The target is 3-oxoacyl-ACP reductase from Actinomycetes.

Target sequence: MRTRTPHHYLVNNAGNSAQTPLGSTSVETVDALFAVHFKGVFFLTQALAPVLTDGGAIVNLSSGLARFAGDGWSVYGAMKGAIDVLSRYLAKELGPRGIRVNSVAPGPIATDFGGGTMRDNEQARSHMAAQAALGRVGEPDDIGPLIATMLSDRTHWITGQRVEASGGTLL

Starting nanobody, numbered sequentially along the chain: QVQLVESGGGLVRTGGSLRLSCAASGSIGRILAWKWYRQAPGLQREWIATIIPGNPNMYASSVEGRFTGSRENEETVYLYLNNLEPEDTAVYYCEVLLLRDGLTYWGQGTQVTVSS

The two are predicted to dock like this:
């Protein structure tokens, strides 16, 4: 495959996280989560829409926490649920230009997310693996190829969809 | 309050190279994206490049393969202009999109002149 600079794609991936237990969560924490995970995604998409080529694609990163309730993750989960909804609205608005918009919702992944718990804490990782139909937490290689596929012509009839990649966590 | 300064322009011969920089300062917070534009005399402003952390850079077809964007740090990006042609003569502008207010901010521009 020859190397080319793509003109068709935007991946919205916000990395910050924080737990938000009811009763002790600050305004600043909620504002930061909203700004990074929702406001930033909306305004970045708005600023880039004029320069995306027709027939392009956008993938917004959601989370399994928008579907299953994790202790202490209420605001983060809510923001990711909002991204699923936003993706549907943007798919409708950009559809006339042939631009597809989907969200990808990863389950637990062995990365630095959440302080690296899924990567470094064997007990936490084993617990989540037991709750996945495929019997393990994910790795970055479980998600990257999915995103690439969702951006490609292989999925040209898929827009406005939330695709969860969690190994069947908490079905 | 927000200051955005482009620099690095100048006079160069056909086939030459320049490095433009775009530096943001002030109480800016997180920058979501940088865009580069240019405006040649008598023409409309033309988008040429976009730099978004975590995404491949995007380029207009007129400059693809010759211009390369890079991010130095959270407040500064470069645009490398290679194999310059007289048609690249323009004032080059940087635009930043800020997370804090969802607004874009422009610099004053830097002149690039490519001689035969």
């Amino acid at each position: 495959m020859r190397t080319r600079t793509p003109h068709h794609y935007l991946v919205n991936n916000a990395g910050n996280s924080a737990q938000t237990p009811l009763g002790s969560t600050s305004v600043e924490t909620v504002d930061a989560l909203f700004a990074v995970h929702f406001k930033g995604v909306f305004f970045l998409t708005q600023a880039l829409a004029p320069v995306l080529t027709d027939g392009g694609a956008i993938v917004n990163l959601s989370s399994g926490l928008a579907r299953f309730a994790g202790d202490g993750w209420s605001v983060y989960g809510a923001m990711k649920g909002a991204i699923d909804v936003l993706s549907r609205y943007l798919a409708k608005e950009l559809g006339p230009r042939g631009i597809r918009v989907n969200s990808v919702a990863p389950g637990p992944i062995a990365t630095d997310f959440g302080g690296g718990t899924m990567r470094d804490n064997e007990q936490a990782r084993s617990h989540m693996a037991a709750q996945a139909a495929l019997g393990r937490v994910g790795e970055p290689d479980d998600i990257g190829p999915l995103i690439a596929t969702m951006l490609s012509d292989r999925t040209h009839w898929i827009t406005g969809q939330r695709v969860e990649a969690s190994g069947g966590t908490l079905l | 309050q927000v200051q955005l300064v482009e620099s690095g322009g100048g006079l160069v011969r056909t086939g030459g190279s320049l490095r433009l920089s775009c530096a943001a300062s002030g109480s800016i917070g997180r920058i979501l994206a940088w865009k580069w534009y240019r405006q040649a005399p008598g023409l409309q402003r033309e988008w040429i490049a976009t730099i978004i952390p975590g995404n491949p850079n995007m380029y207009a077809s007129s400059v693809e393969g010759r211009f390369t964007g890079s991010r130095e740090n959270e407040e500064t990006v470069y645009l490398y202009l290679n194999n310059l042609e007289p048609e690249d003569t323009a004032v080059y502008y940087c635009e930043v999109l800020l997370l804090r207010d969802g607004l874009t901010y422009w610099g004053q521009g830097t002149q690039v002149t490519v001689s035969s």

All structures here are computed, and each effect on binding reflects a model's rating of the predicted interface rather than a measurement.

## Round 1

The starting nanobody, the first parent, receives Arg30Glu in CDR1 and Leu97Ile and Leu99Ile in CDR3. Arg30 grazes target Val36, Leu97 packs against target Leu44, and Leu99 rests on target Ala35 while its backbone hydrogen-bonds to target Lys39.

Predicted binding is reduced, so the parent stays. Glu30 still only grazes Val36, Ile97 moves to target Ala47, and binder Lys35 stops packing there. Ile99 contacts target Ala35, Val36 and Gly40 but loses the hydrogen bond. Isoleucine branches closer to the backbone than leucine, which may alter how CDR3 sits.

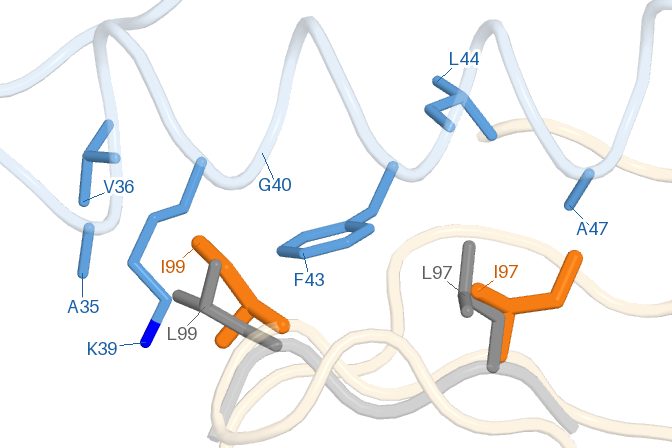
Leu99Ile and Leu97Ile near target Ala35, Lys39, Leu44 and Ala47, with old side chains gray, new ones orange and target residues blue. Each close-up shows one of several predicted models, with close polar atoms joined by dashes; the text follows the consensus of the predictions, so the two can differ.

## Round 2

Leu32Gly, Leu97Met and Leu99Val replace three leucines, which lie against target Gly40, Leu44 and Ala35, respectively.

The set is predicted to diminish binding sharply and is dropped. The model cannot place the variant reliably. Glycine has no side chain and valine is shorter than leucine, so lost nonpolar surface is a plausible cause.

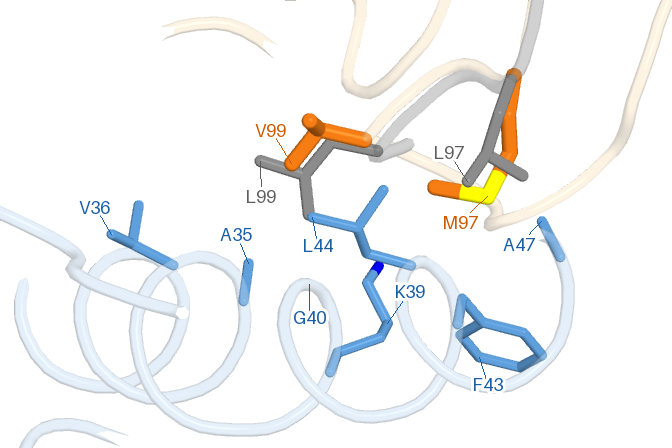
Leu99Val and Leu97Met, overlaid on the parent's pose, near target Ala35, Lys39 and Leu44.

## Round 3

Arg30Thr and Leu99Val accompany Asn55Tyr and Tyr59Thr in CDR2. Asn55 packs on target Val11 and hydrogen-bonds to its backbone. Arg30 and Tyr59 brush target Val36 and His7, and Leu99 engages target Ala35 and Lys39.

Predicted binding is greatly reduced, and the parent is kept. No dependable pose emerges. A tyrosine ring may be unable to reproduce the bond made by the compact asparagine, though shortening Leu99 could matter as much.

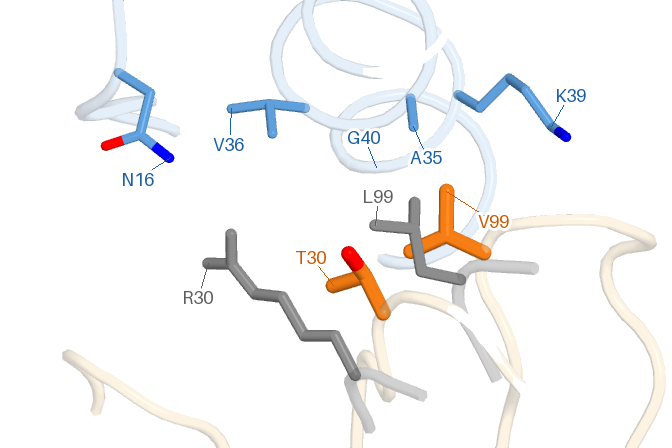
Leu99Val and Arg30Thr near target Ala35, Val36 and Lys39.

## Round 4

The substitutions are Arg30Val, Thr50Val and Pro56Met. In CDR2, Thr50 packs against target Leu48 and Pro56 has no steady partner, while Arg30 skims target Val36.

Predicted binding is improved, and this variant becomes the parent. Val50 keeps the Leu48 contact, whereas neither Val30 nor Met56 touches the target consistently. Valine resembles threonine with a methyl in place of the hydroxyl, which should suit a leucine neighbor. That is the likeliest explanation, although Thr50Val is not tested alone.

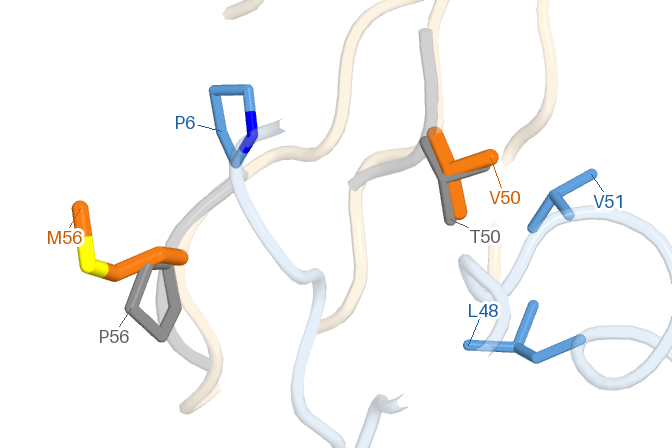
Thr50Val and Pro56Met with target Pro6, Leu48 and Val51.

## Round 5

Lys35Tyr, Val50Met and Leu99Gln span all three CDRs. Binder Lys35 hydrogen-bonds to the backbone of target Ala47, and Val50 sits on target Leu48. Leu99 packs on target Ala35 and Lys39, with a backbone bond to the latter.

A large reduction in predicted binding rules these out. The nanobody docks differently: Tyr35 just reaches target Ala14 and Val36, Met50 lies on target Gly40, and Gln99 packs on target His7 and bonds to the backbone of target Tyr9. Removing the lysine's amine and making position 99 polar may undermine the original arrangement.

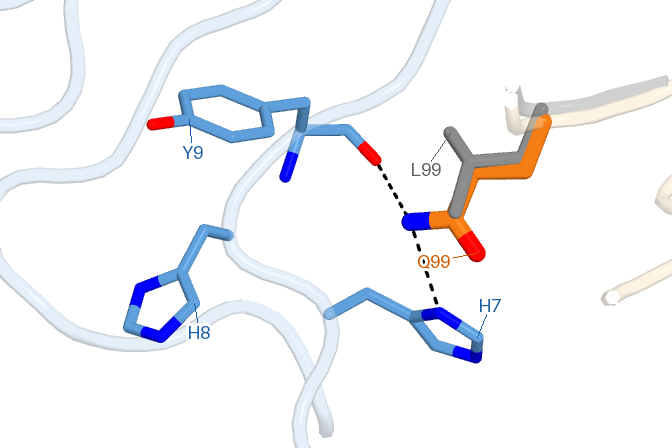
Leu99Gln near target His7, His8 and Tyr9, with the parent overlaid on the variant's pose.

## Round 6

Val50Phe and Ile52Glu in CDR2 join Leu97Val and Leu99Ile. Val50 contacts target Leu48, Leu97 contacts target Leu44, and Ile52 bridges both. Leu99 engages target Ala35 and Lys39.

The combination is predicted to diminish binding and is not kept. The pose shifts, with Phe50 spreading over target Ala47, Leu48 and Val51, and Glu52 retaining only Leu44. Val97 moves to Ala47, and Ile99 loses the Lys39 bond. Binder Leu32 gains target Phe43, while framework Trp47 loses target His8. The ring's wider reach may not offset the cost of placing a charge beside leucines.

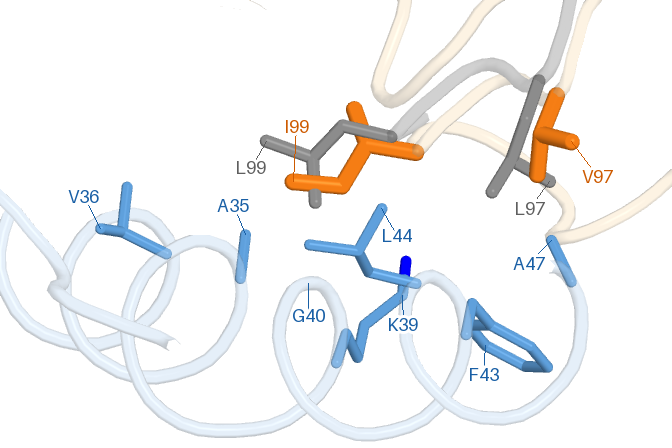
Leu99Ile and Leu97Val near target Ala35, Gly40, Leu44 and Ala47.

## Round 7

This round combines Leu32Phe, Ala33Lys, Leu99Phe and Gly102Thr. Leu32 covers target Gly40, and Leu99 meets target Ala35 and Lys39. Ala33 and Gly102 lightly touch target Leu44 and Phe43, respectively.

Predicted binding falls steeply, leaving the parent in place. The variant's position is uncertain. Every substitution adds bulk, so crowding against the target's helical surface is a reasonable guess.

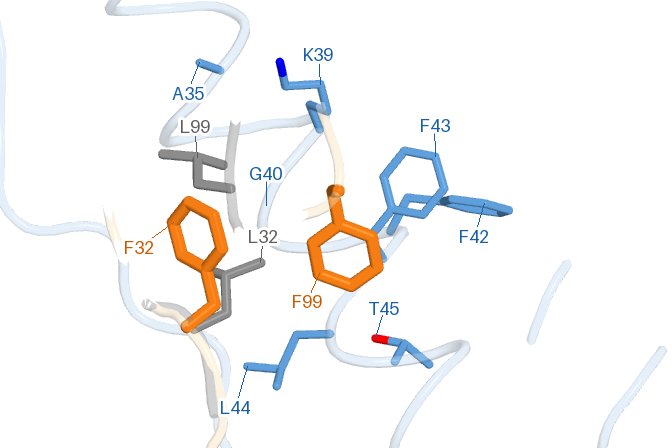
Leu99Phe and Leu32Phe, overlaid on the parent's pose, near target Ala35, Lys39, Gly40 and Phe43.

## Round 8

Next come Ala33Tyr, Lys35Glu, Met58His and Arg100Trp. Ala33 grazes target Leu44, and binder Lys35 bonds to the backbone of target Ala47. Met58, in CDR2, packs among target His8, Leu48 and Leu52, and the Arg100 backbone bonds to target Lys39.

These are predicted to diminish binding greatly and are discarded. No convincing complex forms in the model. Glutamate cannot donate a hydrogen bond to a backbone carbonyl as lysine can, and the three new rings may also fit poorly.

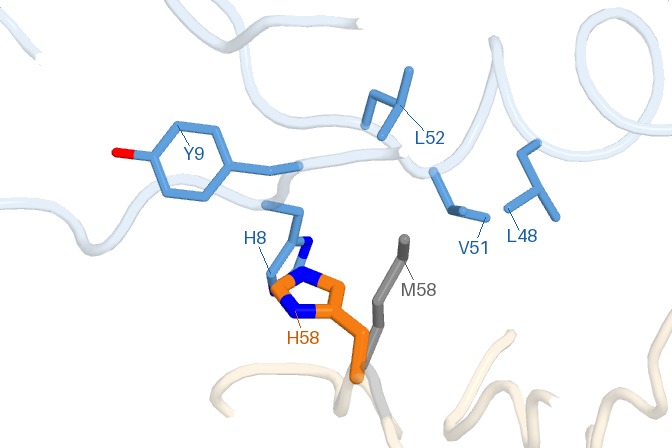
Met58His, overlaid on the parent's pose, near target His8, Leu48 and Leu52.

## Round 9

Leu32Phe is combined with Val50Gly and Met58Asn. Leu32 lies on target Gly40, while Val50 and Met58 share target Leu48, with Met58 also reaching target His8 and Leu52.

Predicted binding is much reduced, so nothing carries forward. The docking is unreliable. Glycine and asparagine would both withdraw nonpolar cover from Leu48, which may contribute.

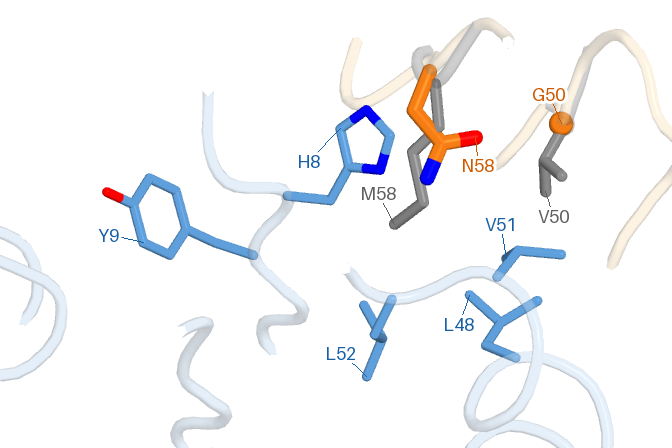
Met58Asn and Val50Gly, overlaid on the parent's pose, near target His8, Leu48 and Val51.

## Round 10

Leu32Pro, Val50Pro, Leu97Phe and Leu99Lys alter four packing residues. In order, the originals contact target Gly40, Leu48, Leu44, and the Ala35 and Lys39 pair.

The parent stands, as predicted binding drops heavily. The model settles on no clear pose. Prolines can distort the binder's backbone, and Lys99 would bring a positive charge near target Lys39, but these effects cannot be separated.

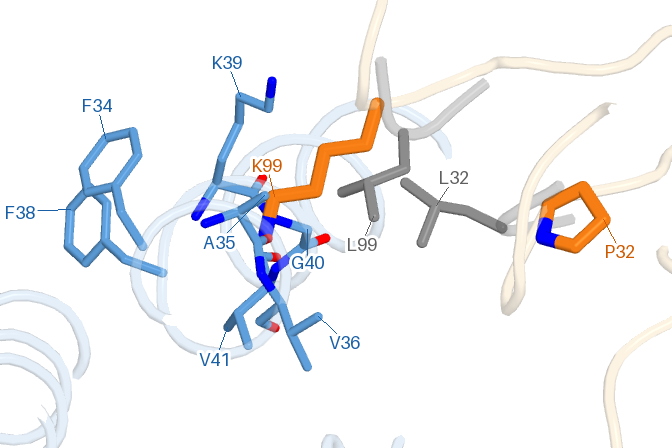
Leu99Lys and Leu32Pro, overlaid on the parent's pose, near target Ala35, Lys39 and Gly40.

## Round 11

Ile52Val accompanies Leu97Phe, Leu99His and Gly102Ser in CDR3. Ile52 packs on target Leu44 and Leu48, Leu97 on Leu44, and Leu99 on target Ala35 and Lys39. Gly102 skims target Phe43.

Predicted binding is strongly reduced, and the variant is set aside. With no trustworthy pose, the cause is uncertain. Swapping both CDR3 leucines for flat rings seems more disruptive than trimming one carbon from Ile52.

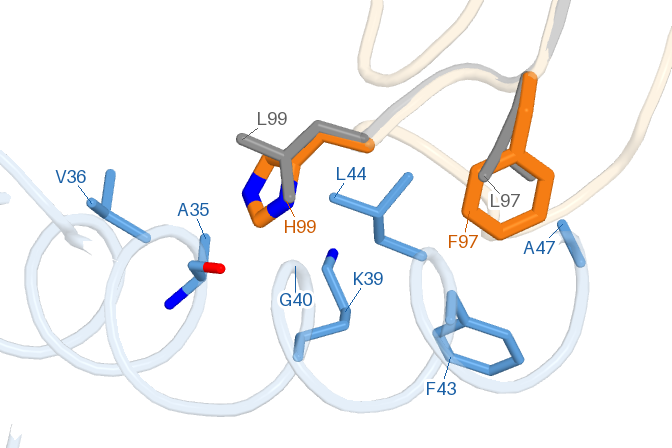
Leu99His and Leu97Phe, overlaid on the parent's pose, near target Ala35, Lys39 and Leu44.

## Round 12

Here the substitutions are Tyr59Lys, Leu97His and Gly102Ser. Leu97 packs on target Leu44, while Tyr59 and Gly102 make marginal contact with target His8 and Phe43.

Together they are predicted to diminish binding severely, and the parent remains. Lys59 finds no steady partner, His97 moves to target Ala47, and Ser102 packs on Phe43. Binder Leu32 gains Phe43 and Leu44, but Leu99 and Arg100 both lose their backbone bonds to target Lys39. Changes within CDR3 can thus apparently unseat neighboring residues, at a cost that added packing does not repay.

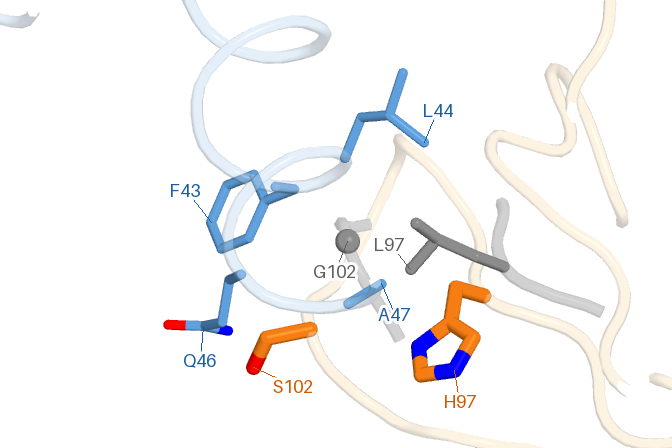
Leu97His and Gly102Ser near target Phe43, Leu44 and Ala47.

## Round 13

This variant carries Lys35Gly, Ile52Lys and Tyr59Ile. Binder Lys35 bonds to the backbone of target Ala47, Ile52 rests on target Leu44 and Leu48, and Tyr59 brushes target His8.

Predicted binding is reduced by a wide margin, and none of the three is kept. The model offers no credible placement. Deleting a hydrogen-bonding side chain and putting a charge against two leucines are both likely liabilities.

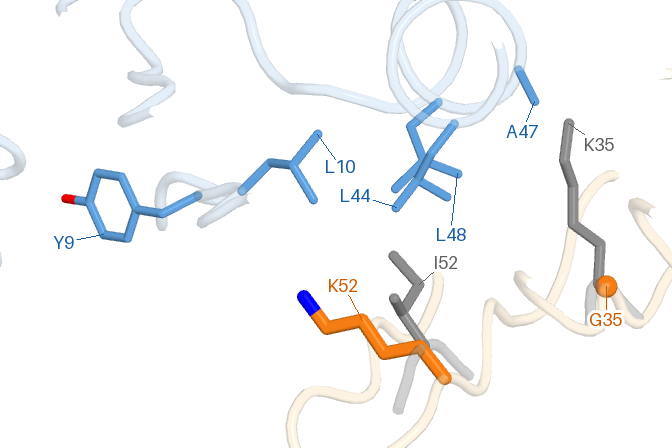
Ile52Lys and Lys35Gly, overlaid on the parent's pose, near target Leu44, Ala47 and Leu48.

## Round 14

Leu32His, Met58Trp and Arg100Glu change one residue per CDR. Leu32 covers target Gly40, Met58 contacts target His8, Leu48 and Leu52, and the Arg100 backbone bonds to target Lys39.

The outcome is a major reduction in predicted binding, so the parent continues. The pose is unresolved. Histidine is more polar than leucine, and rigid tryptophan may not fit where methionine can bend.

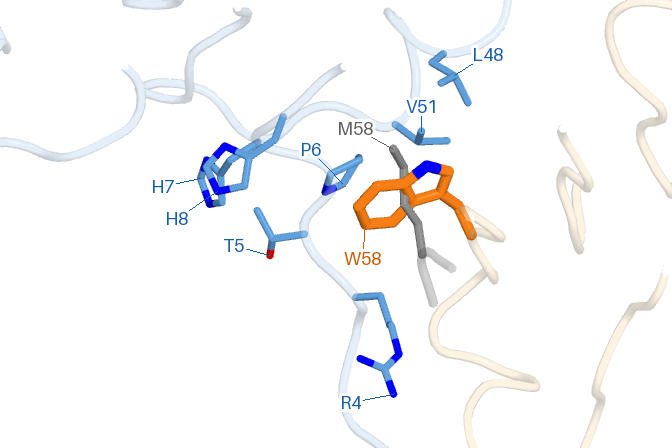
Met58Trp near target His7, His8, Leu48 and Val51.

## Round 15

Val30Arg and Met56Pro restore two starting residues, alongside Ile52Val and Asn57Pro. Of the four old residues, only Ile52 steadily touches the target, at Leu44 and Leu48.

This set is predicted to boost binding and becomes the parent. Val52 keeps both leucines, Arg30 grazes target Val36 again, and neither proline makes steady contact. Binder Val50 gains target Val51, while Met58 stops packing on Leu48 and Leu99 stops packing on target Lys39.

The contacts alone do not explain the gain, though adjacent prolines may stiffen CDR2 in a useful shape. Ile52Val also appears in round 11, whose loss now seems more attributable to its CDR3 substitutions.

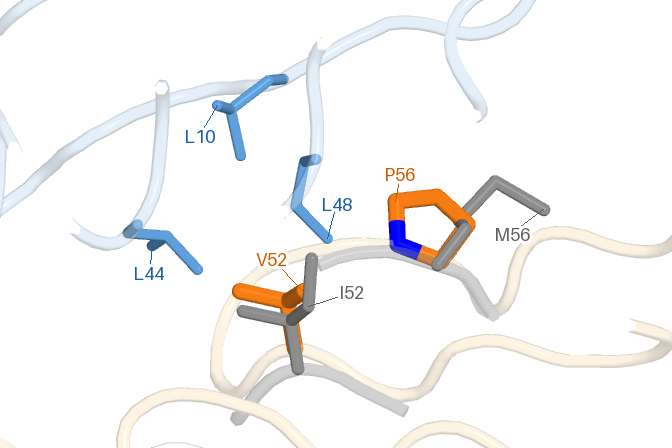
Ile52Val and Met56Pro with target Leu10, Leu44 and Leu48.

## Round 16

The parent receives Arg30Asn, Leu32Arg and Arg100His. Arg30 skims target Val36, Leu32 packs on target Gly40, and Arg100 bonds through its backbone to target Lys39.

Predicted binding is sharply reduced, and the variant is dropped. Asn30 has no steady contact, and Arg32 lies on target Leu44 instead of Gly40. His100 preserves its backbone bond and binder Lys35 gains packing on target Ala47, but Leu99 loses its bond to Lys39. A long, charged residue at 32 probably suits this nonpolar patch poorly.

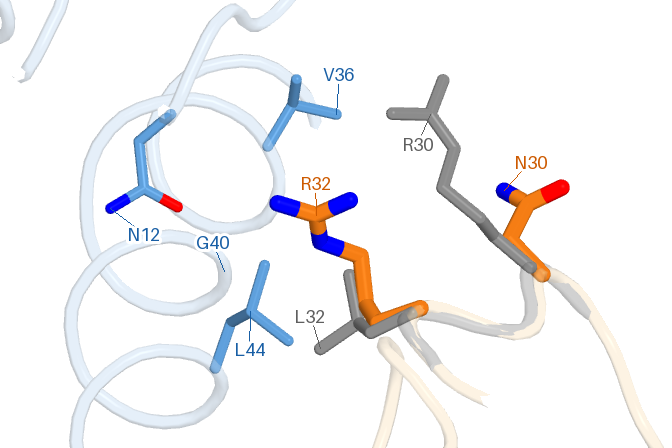
Leu32Arg and Arg30Asn near target Val36, Gly40 and Leu44.

## Round 17

Arg30Gly, Val52Ile, Leu97Val and Arg100Ser are made together. Arg30 brushes target Val36, Val52 contacts target Leu44 and Leu48, Leu97 contacts Leu44, and the Arg100 backbone bonds to target Lys39.

They are predicted to diminish binding, so the parent is retained. Gly30 makes no steady contact, while Ile52 and Ser100 keep their predecessors' interactions. Binder Leu32 gains Leu44, and Val50 loses target Val51. Val97 moves to target Ala47, as in round 6, suggesting that leucine's shape is better suited to reaching Leu44.

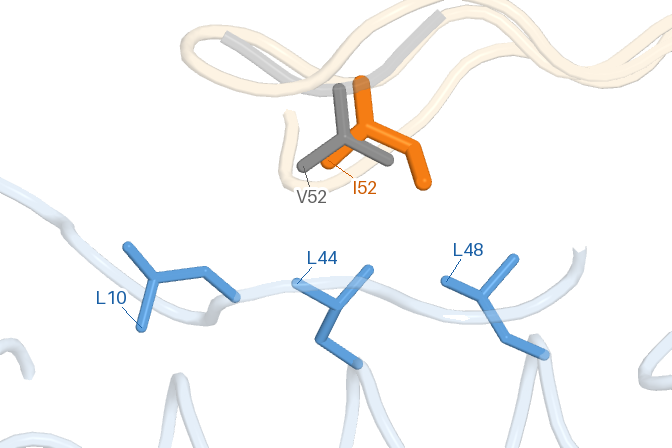
Val52Ile near target Leu10, Leu44 and Leu48.

## What the predictions favor

The best design is the round 15 variant, which differs from the start by Thr50Val, Ile52Val and Asn57Pro. Its predicted binding is greatly improved over the start, and its interface is modelled with confidence.

Final sequence: QVQLVESGGGLVRTGGSLRLSCAASGSIGRILAWKWYRQAPGLQREWIAVIVPGNPPMYASSVEGRFTGSRENEETVYLYLNNLEPEDTAVYYCEVLLLRDGLTYWGQGTQVTVSS

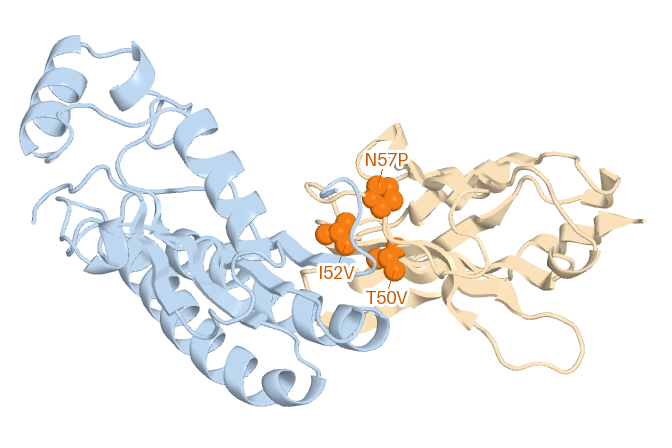
The whole final complex, with the target pale blue, the nanobody pale orange and side chains that differ from the start as orange spheres.

The predictions favor moderately sized nonpolar side chains against the target's helical surface. Binder Leu32, Leu97 and Leu99 cover target Gly40, Leu44 and Ala35, and every variant replacing any of them fares worse. In CDR2, Val52 meets target Leu44 and Leu48, Val50 meets target Val51, and flexible Met58 meets target His8. Framework Trp47 packs on both His8 and Val51.

The favored hydrogen bonds mostly involve backbone atoms. Binder Lys35 and Asn55 bond to the backbones of target Ala47 and Val11, so these polar residues are worth keeping. The binder's own backbone bonds to target His8 from Tyr59 and to target Lys39 from Leu99 and Arg100. The bond from position 100 survives with histidine or serine, suggesting that it depends more on loop placement than on arginine. Proline at 57 is part of the favored combination, though its own contribution is unknown.

The predictions disfavor charges, new rings, glycine or proline at the nonpolar packing positions, as well as CDR3 changes that break the bonds to target Lys39. Because every round combines substitutions, these preferences are patterns across variants rather than isolated effects.